# Fitting a minibinder to an aspartate carbamoyltransferase regulatory chain

How does a small protein cover a surface where greasy side chains, charges and exposed backbone sit side by side? Every polar group it shields from water needs a new partner. That is the problem posed by our target, the aspartate carbamoyltransferase regulatory chain of a Nitrososphaerales archaeon.

Target sequence: MSEEQLIVRRIKDGTVIDHCEPGSALKVLAALGIKEECKNLVTVAMNVPSKKLGKKDIVKIADRFLTQTEANRIALISPRATVNLIKDYKVIDKRKVELPDAFINIFKCPNPTCISNTNEPITPVILVARPEPPRLMCKYCSRFFDVGELVLT

Starting binder, 68 residues: MIVKDLTQEELYKLARKLYDELEEKGEDFVIIAELNPNGKDPVVVFYSNDYSDFEEIGSDFRIKRLKN

Folding the sequences together gives this model.
């Protein structure tokens, strides 16, 4: 009888973000503030077959339960993402990301002369001026821009 | 394929590079990367035209290797 060897394991407790746009997993991590020195085990699977999307990325984070507010940070990167909270290897809550009215300290204003891009301690705030299709506006300089111009902080 | 002893930045660069190259070639692939927990750094990068070792279970996944 062959012995099964696990290279990547399921998480007991934490969050699995399913249905991320293919190729977006690393941007998803950045938008969630998961940078170097993260204490949680983080596993990404990229370019996975998906019945809903054709292809998808999956991000899982052990021992961290995302709130709805945290999950919504990725709404512009992966608008169809599903956030699964896992406890004892079971899904205890399943949420879809929702487009918030504003993104606070997630994206920089693309205007390099905006006061939020200076040495002043000003937190960037990007407003959603129109949800579908998304149209964005900087709180400080009032310039409009599209999702393709987004820069993460 | 398993790649070790990378910083998180190096892992991200490698994963992005592999993704772009494999997508351009039109290959059927899955890439798995596991990021540093608490100073222990098992970094796993998985590439396969045959990714039968990748298993979705409910809303989670695992990678296993069947012997023989």
């Amino acid at each position: 009888m062959s012995e099964e060897q696990l290279i990547v394991r399921r998480i007991k407790d934490g969050t699995v973000i399913d249905h991320c746009e293919p190729g977006s997993a690393l941007k998803v991590l950045a938008a969630l503030g998961i940078k170097e020195e993260c204490k949680n085990l983080v596993t990404v699977a990229m370019n996975v077959p998906s019945k809903k999307l054709g292809k998808k990325d999956i991000v899982k984070i052990a021992d961290r339960f995302l709130t709805q507010t945290e999950a919504n940070r990725i709404a512009l990167i992966s608008p169809r993402a599903t956030v699964n909270l896992i406890k004892d290897y079971k899904v205890i809550d399943k949420r879809k990301v929702e487009l918030p009215d504003a993104f606070i300290n997630i994206f920089k204003c693309p205007n390099p002369t905006c006061i939020s891009n200076t040495n002043e301690p000003i937190t960037p705030v990007i407003l959603v001026a129109r949800p579908e299709p998304p149209r964005l506006m900087c709180k400080y300089c009032s310039r409009f821009f599209d999702v393709g111009e987004l820069v993460l902080t | 394929m398993i790649v070790k002893d990378l910083t998180q930045e190096e892992l991200y660069k490698l994963a992005r590079k592999l993704y772009d190259e494999l997508e351009e070639k039109g290959e059927d692939f899955v890439i798995i990367a596991e990021l540093n927990p608490n100073g222990k750094d098992p970094v796993v990068v998985f590439y396969s035209n045959d990714y039968s070792d990748f298993e979705e279970i409910g809303s989670d996944f695992r990678i296993k290797r069947l012997k023989n």

Every structure here is computed, and every verdict on binding is a prediction from that model rather than a measurement. Each variant is compared with the parent sequence, meaning the best design so far. Residues are the binder's unless marked as the target's.

## The helix and the sheet

Begin with Y19F, N38Q and E56K. Tyr19, on the helix, hydrogen-bonds to the backbone of target Gly23, Asn38 touches target Lys39, and Glu56 pairs with target Lys56 near target Asp18. Which is predicted to bind more tightly, variant or parent?

Result: The parent. Phe19 still packs but has no hydroxyl to bond with, Gln38 keeps a hydrogen bond, and Lys56 finds no steady partner. The binder shifts, plausibly because two polar links are gone.

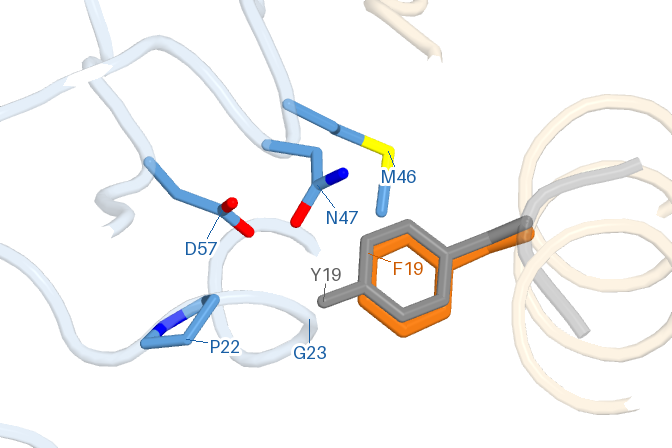
Y19F near target Gly23, Met46 and Asn47, with the old side chain gray, the new one orange and target residues blue. Throughout, dashed lines are the polar contacts of just the one model drawn; the text counts only contacts that most of the models share.

Now pair Y19F with V30E. Val30, in the second strand, rests against target Val48. True or false: predicted binding changes very little.

Result: False; it deteriorates sharply. The model cannot place the binder reliably, so there are no contacts to read. A charge beside a greasy valine is a reasonable suspect.

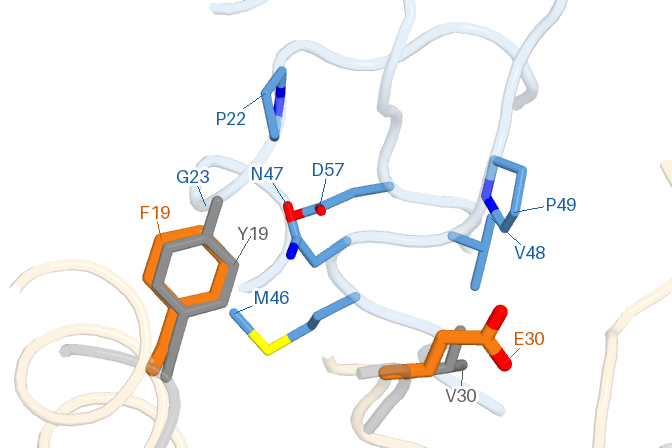
Y19F and V30E near target Gly23, Met46 and Val48.

Consider E9D, F54L and F61M. Glu9 lies near the like-charged target Glu36. Phe54 covers target Ala45 and Val48, and Phe61 covers target Thr43, Ala45, Ile58 and Lys60. Is predicted binding increased, decreased or unchanged?

Result: Decreased. Asp9 only grazes target Glu36, Leu54 only grazes target Pro49, and Met61 settles on target Val8. These replacements probably cannot cover the surface that two broad rings do.

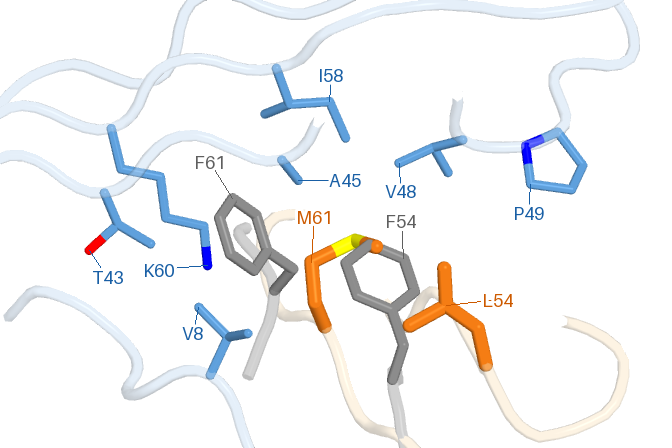
F61M and F54L near target Val8, Ala45, Val48 and Ile58.

Take V30G, N38E and Y51W, at positions touching target Val48, Lys39 and Pro49 respectively. Does the model favor variant or parent?

Result: The parent. Trp51 reaches both target Val48 and Pro49, but Gly30 makes little contact and Glu38 none that lasts. Glycine gives up side-chain packing and tends to loosen strands, which may outweigh the larger ring.

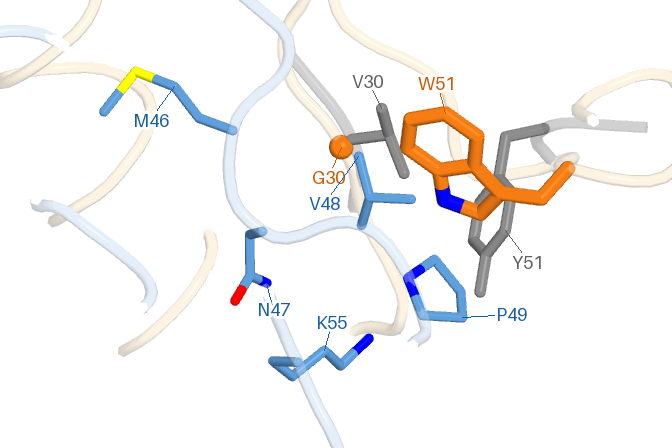
Y51W and V30G near target Val48 and Pro49.

## The loops and the fifth strand

Next come N38S and K67L. Asn38 bonds to the backbone of target Lys39, and Lys67 forms a salt bridge with target Glu3. True or false: predicted binding hardly moves.

Result: True, and the parent stays. Neither replacement holds a steady contact. These loop interactions seem to add little here, perhaps because water competes well for them.

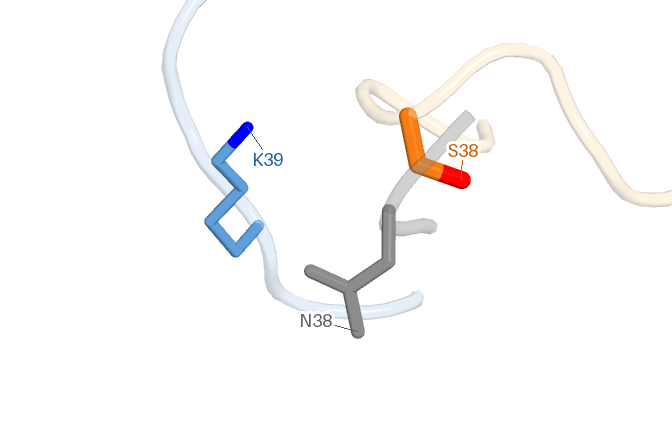
N38S beside target Lys39.

Try R16Q and I63A. Arg16 bonds to the backbone of target Gly23, while Ile63 pairs backbones with target Ile7 and Val8 and packs against both. Does predicted binding rise, fall or hold?

Result: It falls. Gln16 leans on target Leu26, and Ala63 pairs with target Leu6 instead. That altered pairing suggests a methyl group is too small to hold this strand in place.

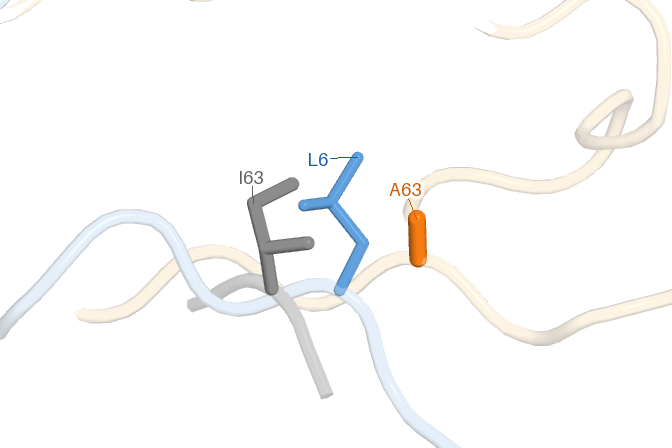
I63A near target Leu6, with the old binder laid onto the new pose.

Now N36R and I63K change Asn36, which brushes target Cys38, and the same Ile63. Which is expected to bind better, variant or parent?

Result: The parent. Arg36 touches the target only lightly, Lys63 has no steady contact, and the binder shifts, drawing Phe54 off its patch. Together with alanine, lysine suggests that position 63 needs nonpolar bulk.

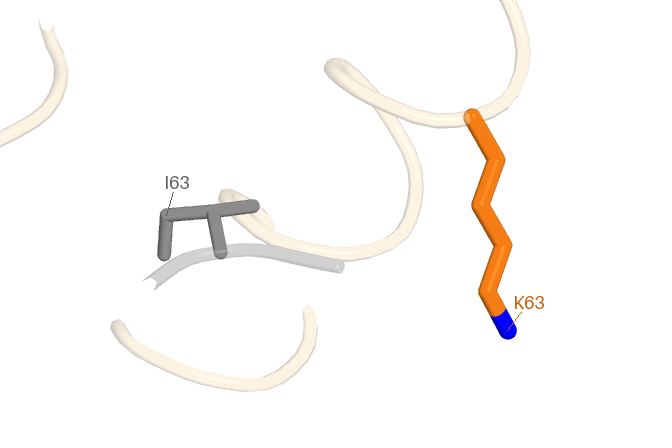
I63K with the old binder laid onto the new pose and no target residue close enough to draw.

Consider N36K and K64H. Asn36 again starts by brushing target Cys38, and Lys64 lies against target Glu4. True or false: the predicted effect is negligible.

Result: False; predicted binding improves, and this variant becomes the parent. Lys36 skims target Cys38, Asn40 and Leu41, while His64 has no steady partner. Elsewhere Ile2 gains target Glu4 and Gln5, Tyr19 gains target Pro22, and Glu9 no longer crowds target Glu36. The benefit may therefore be indirect.

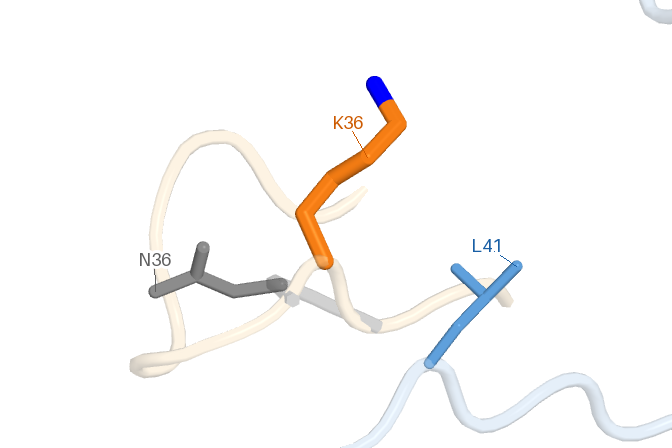
N36K beside target Leu41.

To that parent add Q8F, K36R and P42S. Gln8 packs against target Lys35 and Glu36, bonding to the latter's backbone. Lys36 makes glancing contacts, and Pro42 no steady ones. Classify predicted binding as increased, decreased or unchanged.

Result: Increased, so all three swaps join the parent. Phe8 covers the same two target residues, Arg36 grazes target Leu6 and Leu41, and Ser42 stays clear, while Arg16 loses its bond to target Gly23. The ring may suit the nonpolar stems of those charged side chains, though no swap is tested alone.

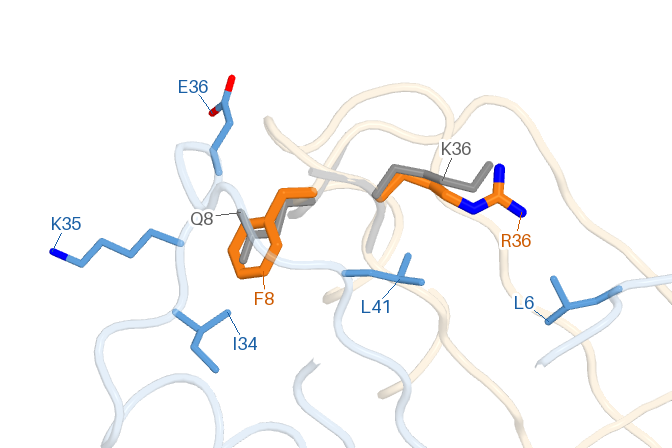
Q8F and K36R near target Leu6, Lys35, Glu36 and Leu41.

## Along the second strand

Take A33V and E34I. Ala33 pairs backbones with target Val44, and Glu34 packs on target Leu41 and Thr43, hydrogen-bonding to the threonine. Which is predicted to hold more tightly, variant or parent?

Result: The parent, by a wide margin. Val33 keeps the pairing, but Ile34 loses the hydrogen bond and most of its packing. The following loop also loses bonds to the target, so two branched side chains may fit poorly here.

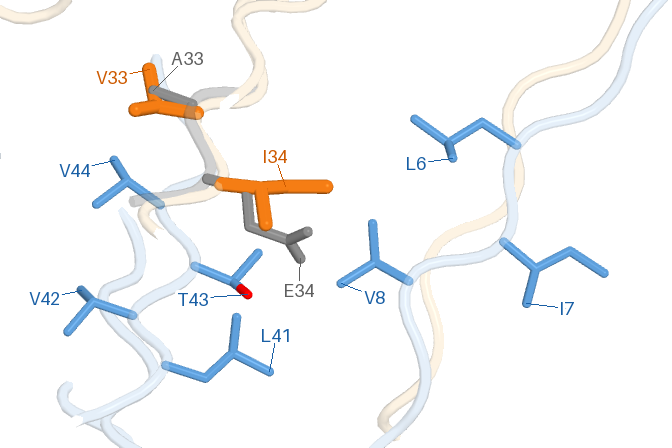
E34I and A33V near target Leu41, Thr43 and Val44.

Now combine L14Y, V30E and E34I. Leu14 has no steady target contact, Val30 meets target Val48, and Glu34 meets target Thr43. True or false: modelled binding stays much the same.

Result: False; it drops steeply. Tyr14 stays off the target, Ile34 turns to target Leu6, and Glu30 sits against target Val48, which Phe54 abandons. A carboxylate likely disrupts that nonpolar cluster.

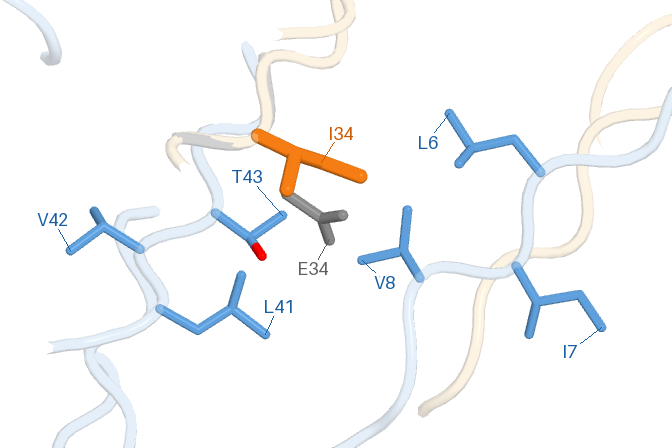
E34I near target Leu6, Leu41 and Thr43.

Put V30E, A33V and E34I together, all on the strand facing target Leu41 through Val48. Is predicted binding higher, lower or level?

Result: Much lower. The binder shifts, with Glu30 against target Val48, Val33 still paired and Ile34 on target Leu6. Intact backbone pairing at position 33 is apparently not enough.

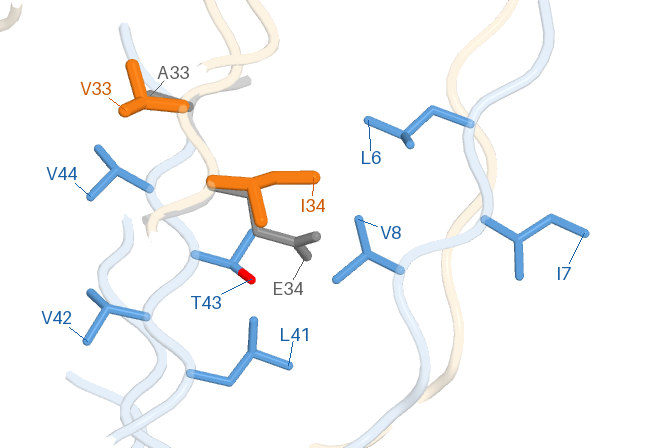
E34I and A33V near target Leu6, Thr43 and Val44.

Try I31M, Y51N and R65E. Ile31 pairs with and packs against target Met46, Tyr51 covers target Pro49, and Arg65 lies on target Gln5. Does the prediction favor variant or parent?

Result: The parent, strongly. Met31 keeps both interactions, Asn51 loses contact, and Glu65 pairs backbones with target Glu4 as the binder moves. Losing the ring on proline may contribute, but the contacts do not explain so large a drop.

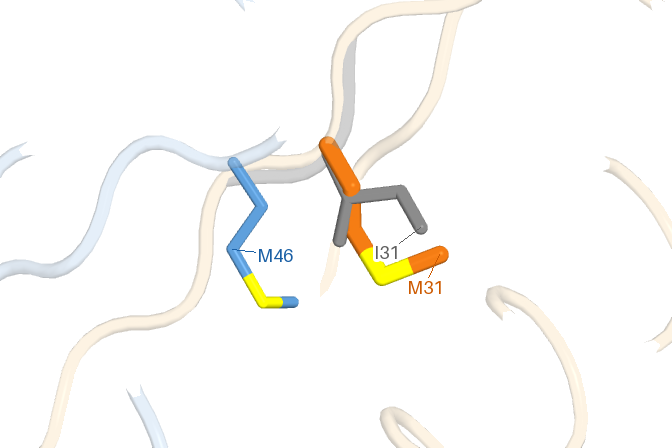
I31M beside target Met46.

## The strands and their surroundings

Return to Y19F and E34I, whose original side chains bond to target Gly23 and Thr43. True or false: predicted binding is nearly unaffected.

Result: False; it weakens. Phe19 keeps its packing and Ile34 makes only light contact, with both hydrogen bonds gone. The drop is smaller than in the other E34I variants, hinting that their accompanying swaps add costs of their own.

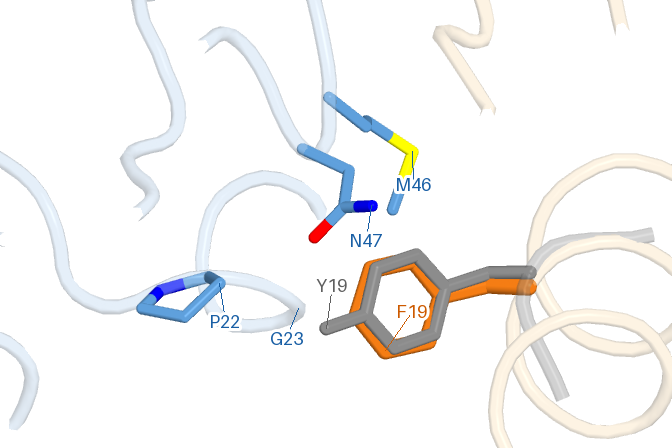
Y19F near target Pro22, Gly23, Met46 and Asn47.

Consider Y51W, F54I and H64E. Tyr51 covers target Pro49, Phe54 covers target Ala45 and Val48, and His64 brushes target Gln5. Is computed binding increased, decreased or unchanged?

Result: Decreased. Neither Trp51 nor Ile54 keeps a steady contact, and Glu64 merely skims target Leu6 and Ile7. Like leucine, isoleucine seems to lack the reach of Phe54.

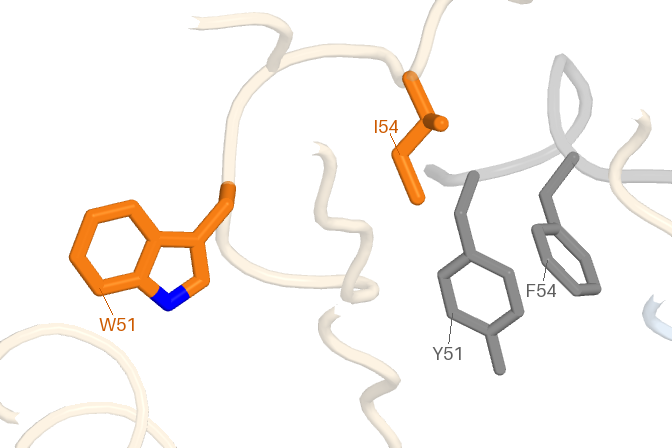
F54I and Y51W with the old binder laid onto the new pose and no target residue close enough to draw.

Take Y19F, E34T and D60E. Tyr19 and Glu34 make their familiar hydrogen bonds. Asp60 forms a salt bridge with target Lys60 and bonds to the backbone of target Ile11. Which is predicted to bind better, variant or parent?

Result: The parent. Phe19 packs as before, Thr34 reaches only target Leu41, and Glu60 moves to target Ile7 without either polar link. Since position 60 keeps its charge, side-chain length may matter there.

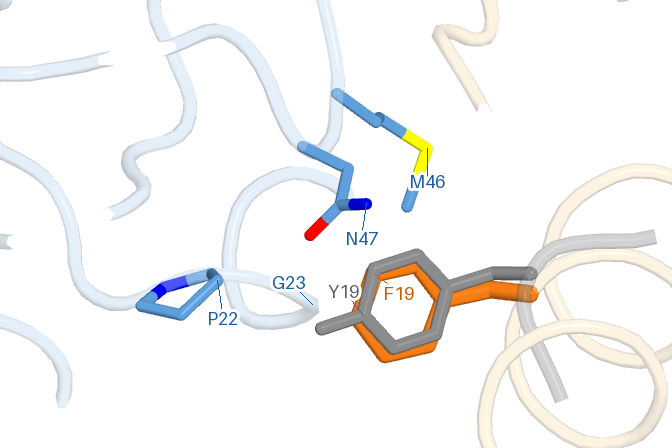
Y19F beside target Pro22, Gly23, Met46 and Asn47.

Now try Y12K, E34F and P37I. Tyr12 rests on target Leu26, Glu34 bonds to target Thr43, and Pro37 touches target Lys39 and Leu41. True or false: predicted binding changes little.

Result: False; it deteriorates greatly. Lys12 still meets target Leu26, Phe34 packs on target Val8 and Thr43 without a hydrogen bond, and Ile37 retains only target Leu41. Asn38 and Gly39 lose bonds too, perhaps because proline shapes their loop.

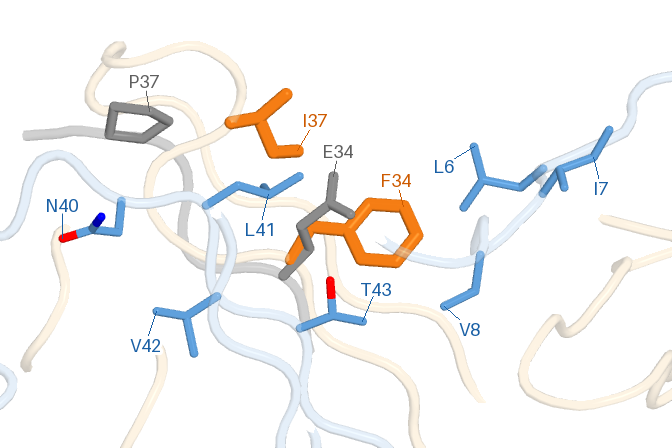
E34F and P37I near target Val8, Leu41 and Thr43.

Pair Y19F with Y51L, changing the tyrosines at target Gly23 and Pro49. Does predicted binding go up, go down or stay put?

Result: It goes down. Phe19 packs without its hydrogen bond, Leu51 loses contact, and the binder shifts. Proline often stacks well against aromatic rings, which leucine cannot imitate.

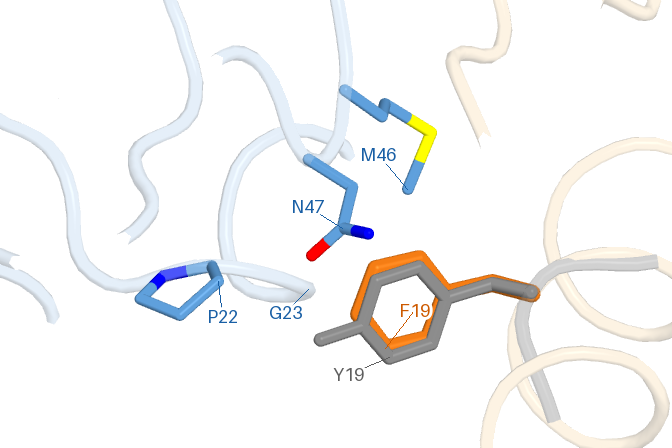
Y19F against target Pro22, Gly23, Met46 and Asn47.

## The whole interface

The best design carries Q8F, N36R, P42S and K64H. It is predicted to bind far better than the starting binder, with a confidently modelled interface.

Final sequence: MIVKDLTFEELYKLARKLYDELEEKGEDFVIIAELRPNGKDSVVVFYSNDYSDFEEIGSDFRIHRLKN

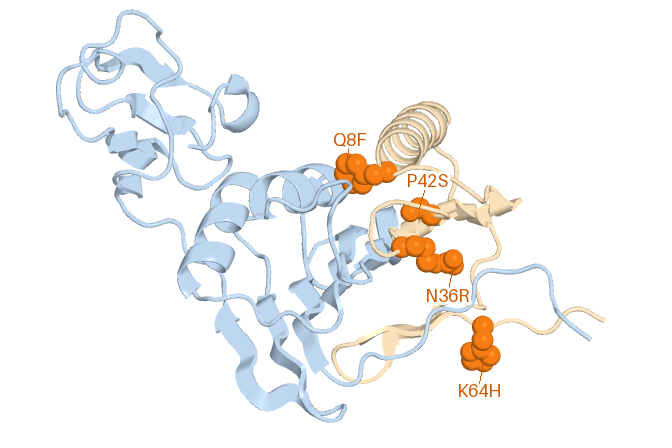
The final complex, with the target pale blue, the binder pale orange and side chains that differ from the start as orange spheres.

So what does this target want? Every variant mixes swaps, so conclusions about single positions remain inferences. The predictions favor backbone pairing from binder positions 31, 33 and 35 to target Met46, Val44 and Val42, and from position 63 to target Val8. Around that frame they favor nonpolar Val30 and Ile63, with aromatic Tyr51, Phe54 and Phe61 over the target's greasy patches. They also favor polar groups of the right reach: Tyr19 for target Gly23, Glu34 for target Thr43, and Asp60 and Glu56 for the target's lysines.

Phe8, Arg36, Ser42 and His64 are favored as a set, while positions 38 and 67 look tolerant, at least in the starting binder. The predictions argue against acid at position 30, a tiny or charged residue at 63, nonaromatic replacements for the rings, and trading the hydrogen bonds at 19 and 34 for hydrophobic contact alone.